An arginine projected from a helix of the target, a ribosomal protein S18 acetylase RimI-like enzyme from Stappiaceae, close to the edge of its first strand. The starting design, a 74-residue minibinder, paired its second strand with that edge and rested aromatic side chains against the arginine.

Target sequence: MIVTLRPVAPSDCDLICRHRHDLFLATGDEEATKAALSPAYRNWQQQALQSGVYFGFIAEVGRDAVGGVGLMVIDWPPHQLHPEVRQRGYVLNVFVEPDHRGKGIAKRLMAASDAAFKERGVKHAVLTATAQARPLYERDGWRQTAQMTKKSADFQKLRSLSIKTS

Starting binder: DEDAARFFKFDFKLEGGERIIVYVPKDNPNALEELREVFAEILAGLEPEDRRRMAIAVRAFLAEVRRYQREQAQ

In silico complex, binder last:
């Protein structure tokens, strides 16, 4: 089976949104699944493809898209993991159609991603792994970090705000 | 390298720096016919300069695949 990796293009916007939807659907995260098809995400995805802020690959077998990966280079202060570089890579939307899993396609998408980052001078990349994908990423050399998250609903409120009935 | 033992890899860098990569199993007896169809579609979608450059690389790659298949038949 011949597998082709081609660059993402602006015409891939709906395909990429579906890949994102399907990857989160498999995790059971209903909010992430719904958000992947939201107008806010779709509009961002289209603009990011057109500007080149979002790059990456689509994997194809014959004329069928069977998977993909999204890549970004994001501004970041120099850091011990990239002490001379003001940027890092971000990987998202890693997806392979169920019928094509177990054939090394995700590994090839990640290898192409590494090459694309290297050519751009990226020294360090990050992603958020699903529990199911963690063994794949660890085998590819990714290591877990101590990064944490906090929602705005949990931000501290000002103590002196006492007006509630407007 | 497990992939190098089992697959031919074509890796071509476009003028803008993006890449097109094709993997084909070495044990695929129809590889040449299928690759011609795959590359014809890819080349048709490229800008003229990339198309000319890639066509040269494709011819060399197909020759390598053909040579390998002849050696396996002996």
């Amino acid at each position: 089976m011949i597998v082709t990796l081609r660059p993402v293009a602006p015409s891939d916007c709906d395909l990429i949104c579906r890949h994102r939807h399907d990857l989160f659907l498999a995790t059971g995260d209903e909010e992430a699944t719904k958000a992947a098809l939201s107008p806010a995400y779709r509009n961002w995805q289209q603009q990011a493809l057109q500007s080149g802020v979002y790059f990456g690959f689509i994997a194809e077998v014959g004329r069928d898209a069977v998977g993909g990966v999204g890549l970004m280079v994001i501004d970041w202060p120099p850091h011990q993991l990239h002490p001379e570089v003001r940027q890092r890579g971000y990987v998202l939307n890693v997806f392979v159609e169920p019928d094509h899993r177990g054939k090394g396609i995700a590994k090839r998408l990640m290898a192409a991603s590494d090459a694309a980052f290297k050519e751009r001078g990226v020294k360090h990349a990050v992603l958020t792994a699903t529990a199911q994908a963690r063994p794949l990423y660890e085998r590819d050399g990714w290591r877990q970090t101590a990064q944490m998250t906090k929602k705005s609903a949990d931000f501290q409120k000002l103590r002196s705000l006492s007006i509630k009935t407007s | 390298d497990e992939d190098a033992a089992r697959f031919f890899k074509f890796d071509f860098k476009l003028e803008g720096g993006e890449r097109i990569i094709v993997y084909v199993p070495k044990d695929n007896p129809n590889a040449l016919e299928e690759l011609r169809e795959v590359f014809a579609e890819i080349l048709a979608g490229l800008e003229p300069e990339d198309r000319r450059r890639m066509a040269i690389a494709v011819r060399a790659f197909l020759a390598e695949v053909r040579r390998y298949q002849r050696e396996q038949a002996q």

Every structure and binding outcome here was computed rather than measured.

## Mutant 1: Glu41

Put simply, arginine in place of Glu41 was predicted to make the binder stick more tightly. The glutamate, on the binder's second helix, had formed a salt bridge with target Arg63. The arginine lay against Arg63 despite their like charges and hydrogen-bonded to the backbone of target Gly62, which may explain the gain. Although binder Lys13 lost its salt bridge to target Glu119, this mutant became the working design.

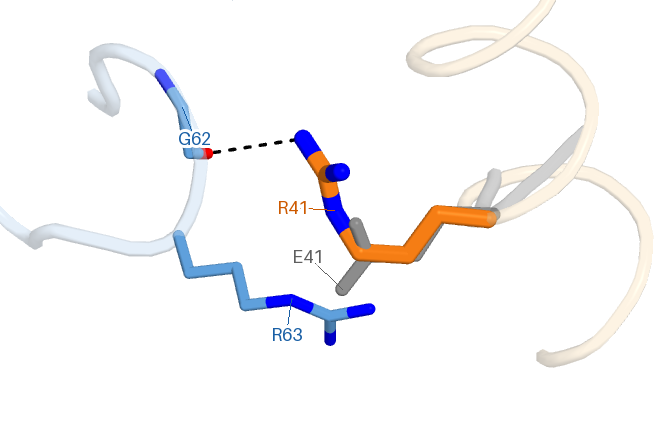
Arginine (orange) in place of Glu41 (gray), with target Gly62 and Arg63 (blue). In every panel, a dashed line is a polar contact in that particular model; the text follows the consensus of the predictions, so the two can differ.

## Mutant 2: Arg19

With asparagine in place of Arg19, predicted affinity was maintained. This second-strand position gave up its salt bridge to target Glu119 and only grazed the surface. Binder Lys13 regained its own bridge to Glu119, perhaps compensating. Arg19 stayed.

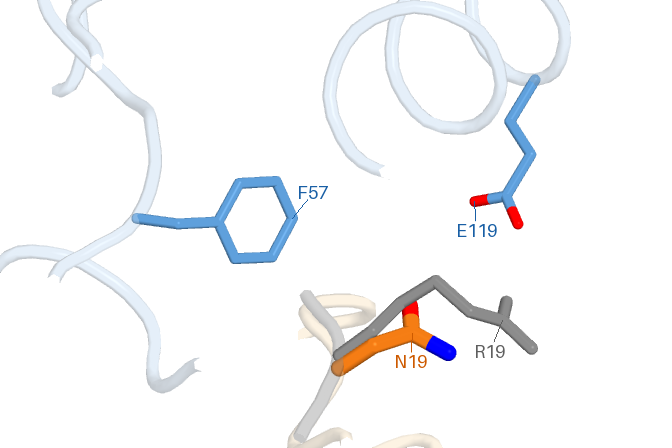
Asparagine in place of Arg19, with target Phe57 and Glu119.

## Mutant 3: Glu18

The form with aspartate in place of Glu18 performed on a par with the working design in the model. The shorter acid, on the second strand, still leaned on target Pro7. It was not adopted.

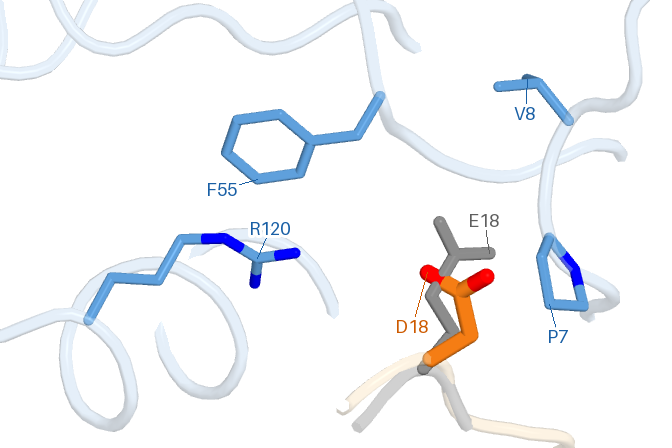
Aspartate in place of Glu18, with target Pro7, Val8, Phe55 and Arg120.

## Mutant 4: Glu18

Glutamine in place of Glu18 left expected binding about level and was also set aside. Contact with target Pro7 persisted, and the negative charge appeared dispensable.

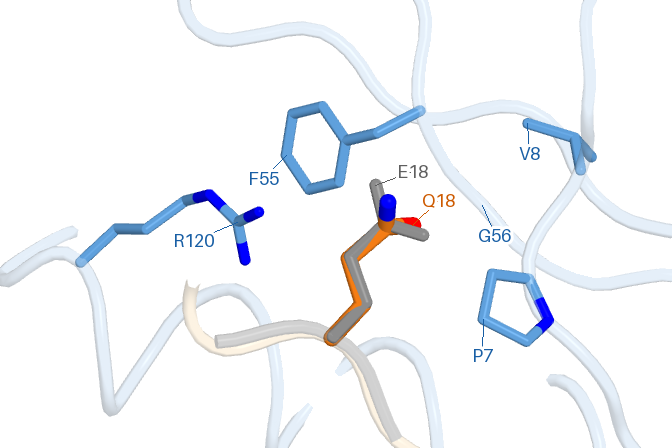
Glutamine in place of Glu18, near target Pro7, Phe55 and Arg120.

## Mutant 5: Glu18

Arginine in place of Glu18 was predicted to leave the binder sticking much as before. It too touched target Pro7, so this contact seemed indifferent to charge. Elsewhere, binder Asp3 lost its salt bridge to target Arg108. Glu18 was retained.

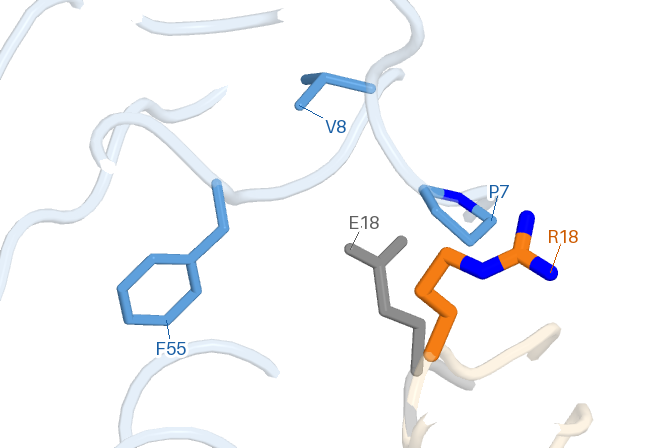
Arginine in place of Glu18, with target Pro7, Val8 and Phe55.

## Mutant 6: Val22 and Glu34

With leucine in place of Val22 and proline in place of Glu34, predicted affinity fell sharply. Val22 had rested on target Thr4, while Glu34 had only brushed target Ile2. The mutant could not be placed reliably and was dropped. Proline may have disrupted the second helix, or leucine crowded the paired strands, but neither was tested alone.

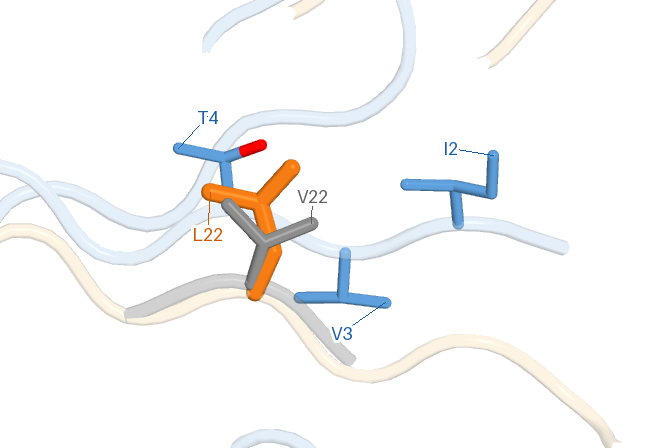
Leucine in place of Val22, overlaid on the earlier pose, with target Ile2, Val3 and Thr4.

## Mutant 7: Asp3

Against the target, the form with leucine in place of Asp3 was computed to perform worse than the working design. This first-helix position traded a salt bridge with target Arg108 for packing against target Lys107. An acid probably suited these basic neighbors better, although mutant 5 had lost the same bridge without evident cost. Asp3 stayed.

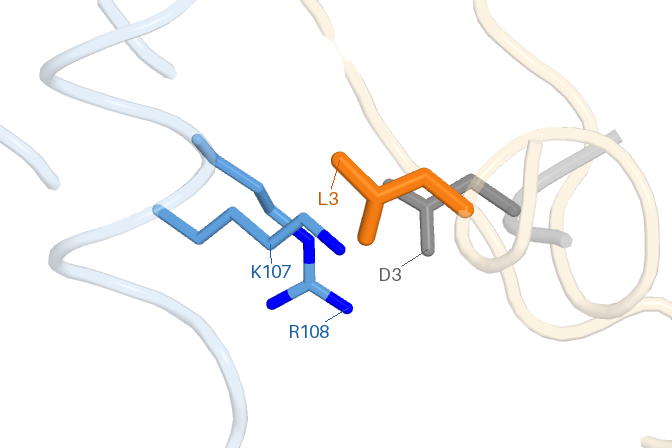
Leucine in place of Asp3, with target Lys107 and Arg108.

## Mutant 8: Phe7

Asparagine in place of Phe7 gave a binder expected to hold more tightly than the working design. On the first strand, the ring had lain against target Arg108, whereas the small amide hydrogen-bonded to it, plausibly a better match for a charged group. Binder Lys13 also recovered its bridge to target Glu119, and binder Tyr23 gained contact with target Leu5. The substitution was carried forward.

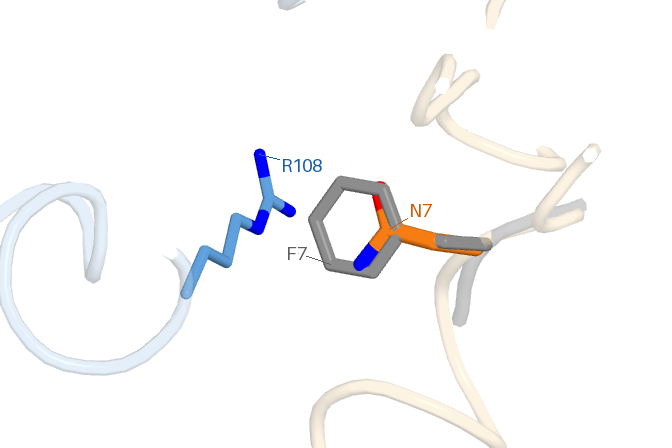
Asparagine in place of Phe7, with target Arg108.

## Mutant 9: Tyr23 and Val24

Together, phenylalanine in place of Tyr23 and alanine in place of Val24 made the modelled binder stick more tightly. Phe23 kept the backbone hydrogen bond to target Val3 and the packing against target Leu5 and Arg108, while Ala24 still met target Ile2. Binder Lys13 lost its bridge again. These contacts did not explain the gain, and neither substitution could be credited alone. Both entered the working design.

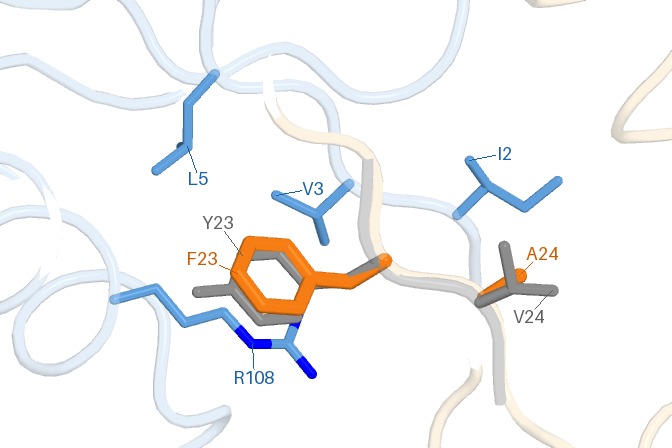
Phenylalanine and alanine in place of Tyr23 and Val24, with target Ile2, Val3, Leu5 and Arg108.

## Mutant 10: Phe23 and Pro25

With aspartate in place of Phe23 and methionine in place of Pro25, computed affinity decreased greatly, and no dependable binding arrangement emerged. The ring had covered target Leu5 and Arg108, and the proline had touched target Met1. A charge beside Leu5 may have been costly, but its effect could not be separated from methionine's. Neither was kept.

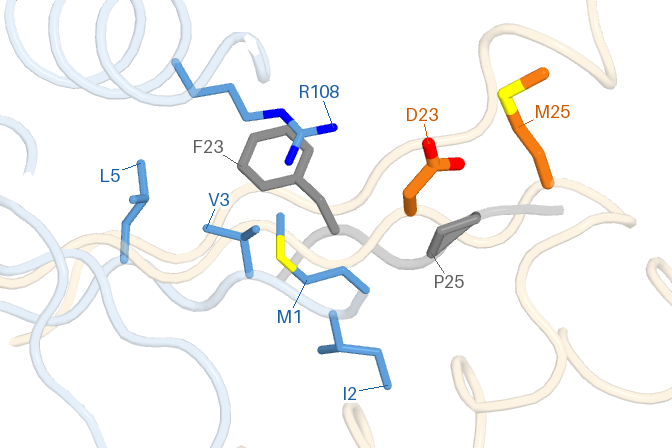
Aspartate and methionine in place of Phe23 and Pro25, overlaid on the earlier pose, near target Met1, Leu5 and Arg108.

## Mutant 11: Ala60

The form with glutamate in place of Ala60 was predicted to perform about as well as the working design. Neither side chain at this third-helix position made lasting contact with the target, and alanine remained.

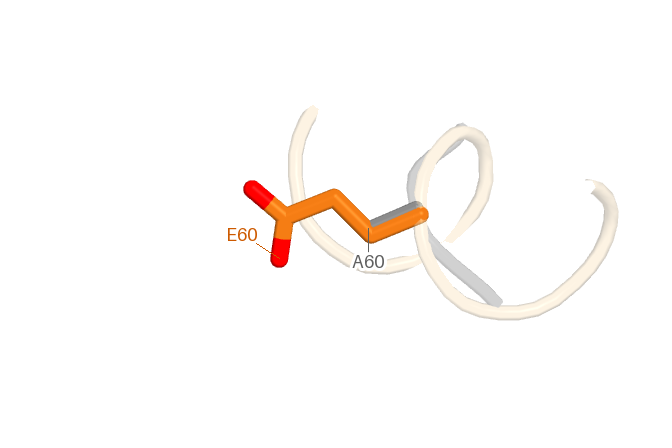
Glutamate in place of Ala60, with no target residue near enough to draw.

## Mutant 12: Gly17

Arginine in place of Gly17 left expected binding roughly unchanged. The second-strand glycine had scarcely reached target Glu119, whereas arginine lay against target Arg120. Added packing and charge repulsion may have cancelled out. Gly17 stayed.

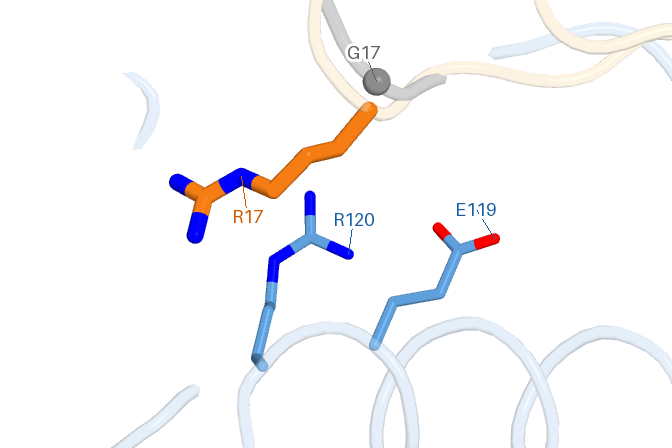
Arginine in place of Gly17, with target Glu119 and Arg120.

## Mutant 13: Asn7

Tyrosine in place of Asn7 was predicted to make the binder stick far less tightly. It both hydrogen-bonded to target Arg108 and pressed against it, so the contacts alone did not explain the loss. Since phenylalanine had also trailed asparagine, aromatic bulk was probably unwelcome here. Asn7 was retained.

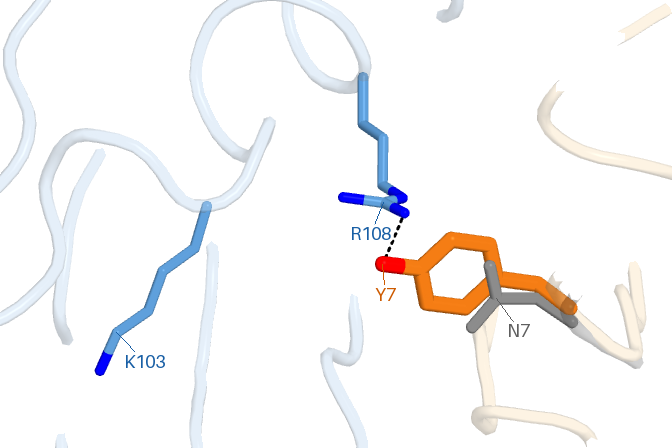
Tyrosine in place of Asn7, with target Lys103 and Arg108.

## Mutant 14: Phe23

With leucine in place of Phe23, modelled affinity dropped steeply. The backbone bond to target Val3 and contact with target Arg108 survived, but packing against target Leu5 disappeared. Leucine apparently lacked the ring's reach, and it was not kept.

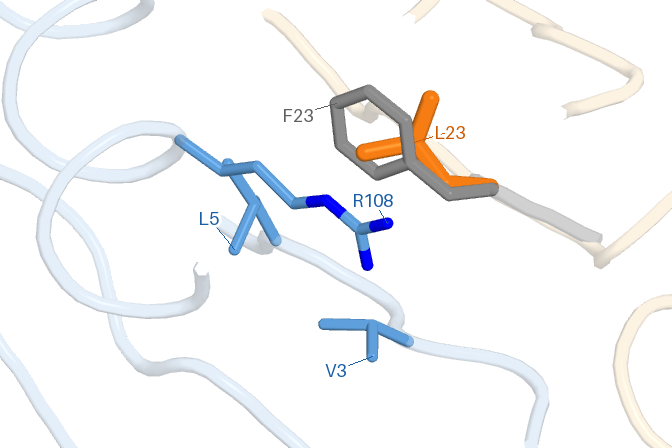
Leucine in place of Phe23, with target Val3, Leu5 and Arg108.

## Mutant 15: Phe23

The form with alanine in place of Phe23 performed far worse than the working design in the prediction, and its position on the target was uncertain. A methyl group presumably could not span target Leu5 and Arg108 as the ring had. Phe23 stayed.

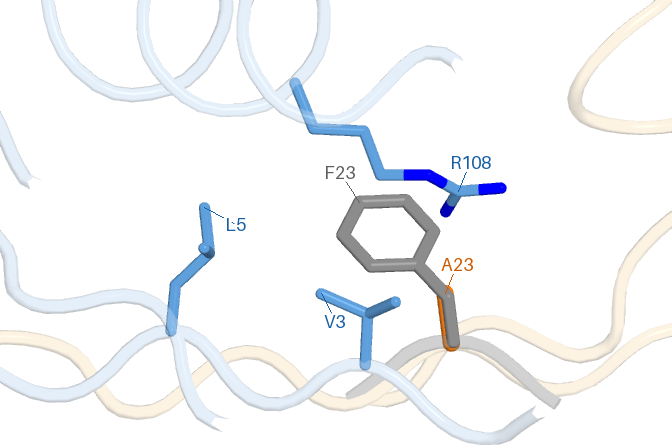
Alanine in place of Phe23, with target Val3, Leu5 and Arg108.

## Mutant 16: Arg19

Isoleucine in place of Arg19 gave a binder expected to hold much more loosely. Arginine had bridged to target Glu119, whereas the mutant yielded no trustworthy complex and was discarded. Because asparagine had been tolerated without that bridge, isoleucine's branched, nonpolar side chain was a likelier cause than the missing charge alone.

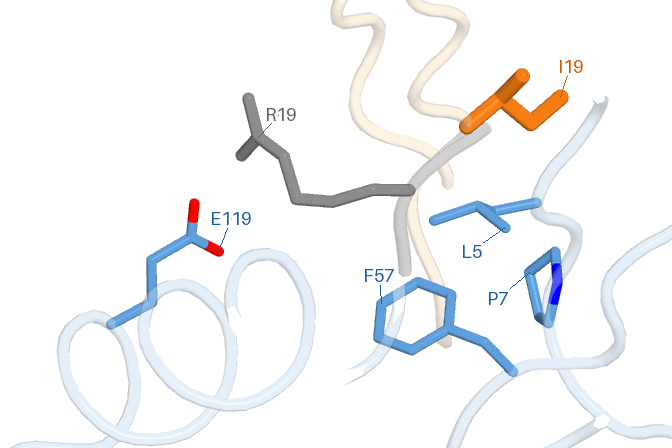
Isoleucine in place of Arg19, overlaid on the earlier pose, with target Leu5, Pro7, Phe57 and Glu119.

## What the predictions favored

The best design was mutant 9, carrying Asn7, Phe23, Ala24 and Arg41. Its interface was modelled with confidence, and it was predicted to bind far better than the start.

Final binder: DEDAARNFKFDFKLEGGERIIVFAPKDNPNALEELREVFARILAGLEPEDRRRMAIAVRAFLAEVRRYQREQAQ

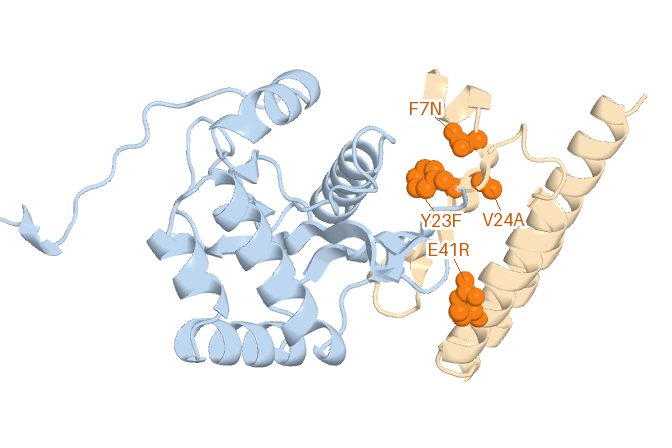
The final complex, with the target pale blue, the binder pale orange and side chains changed from the start as orange spheres.

The predictions favored a binder strand paired with the target's edge, through backbone hydrogen bonds from Ile21 to target Leu5 and from Phe23 to target Val3. Nonpolar packing accompanied it: binder Val22 met target Thr4, Pro25 met target Met1, and Ala24, Leu35 and Val38 gathered around target Ile2.

Around target Arg108, the preferred binder residues were an aromatic ring at 23 that also reached target Leu5, a small polar amide at 7 and an acid at 3. Arginine was favored at 41, beside the target's Gly62 loop, and a polar residue at 19, facing target Glu119. Binder positions 17, 18 and 60 tolerated the substitutions tried. The predictions argued against rings at 7, smaller aliphatic residues at 23, leucine at 3 and isoleucine at 19, and against pairing Leu22 with Pro34 or Asp23 with Met25.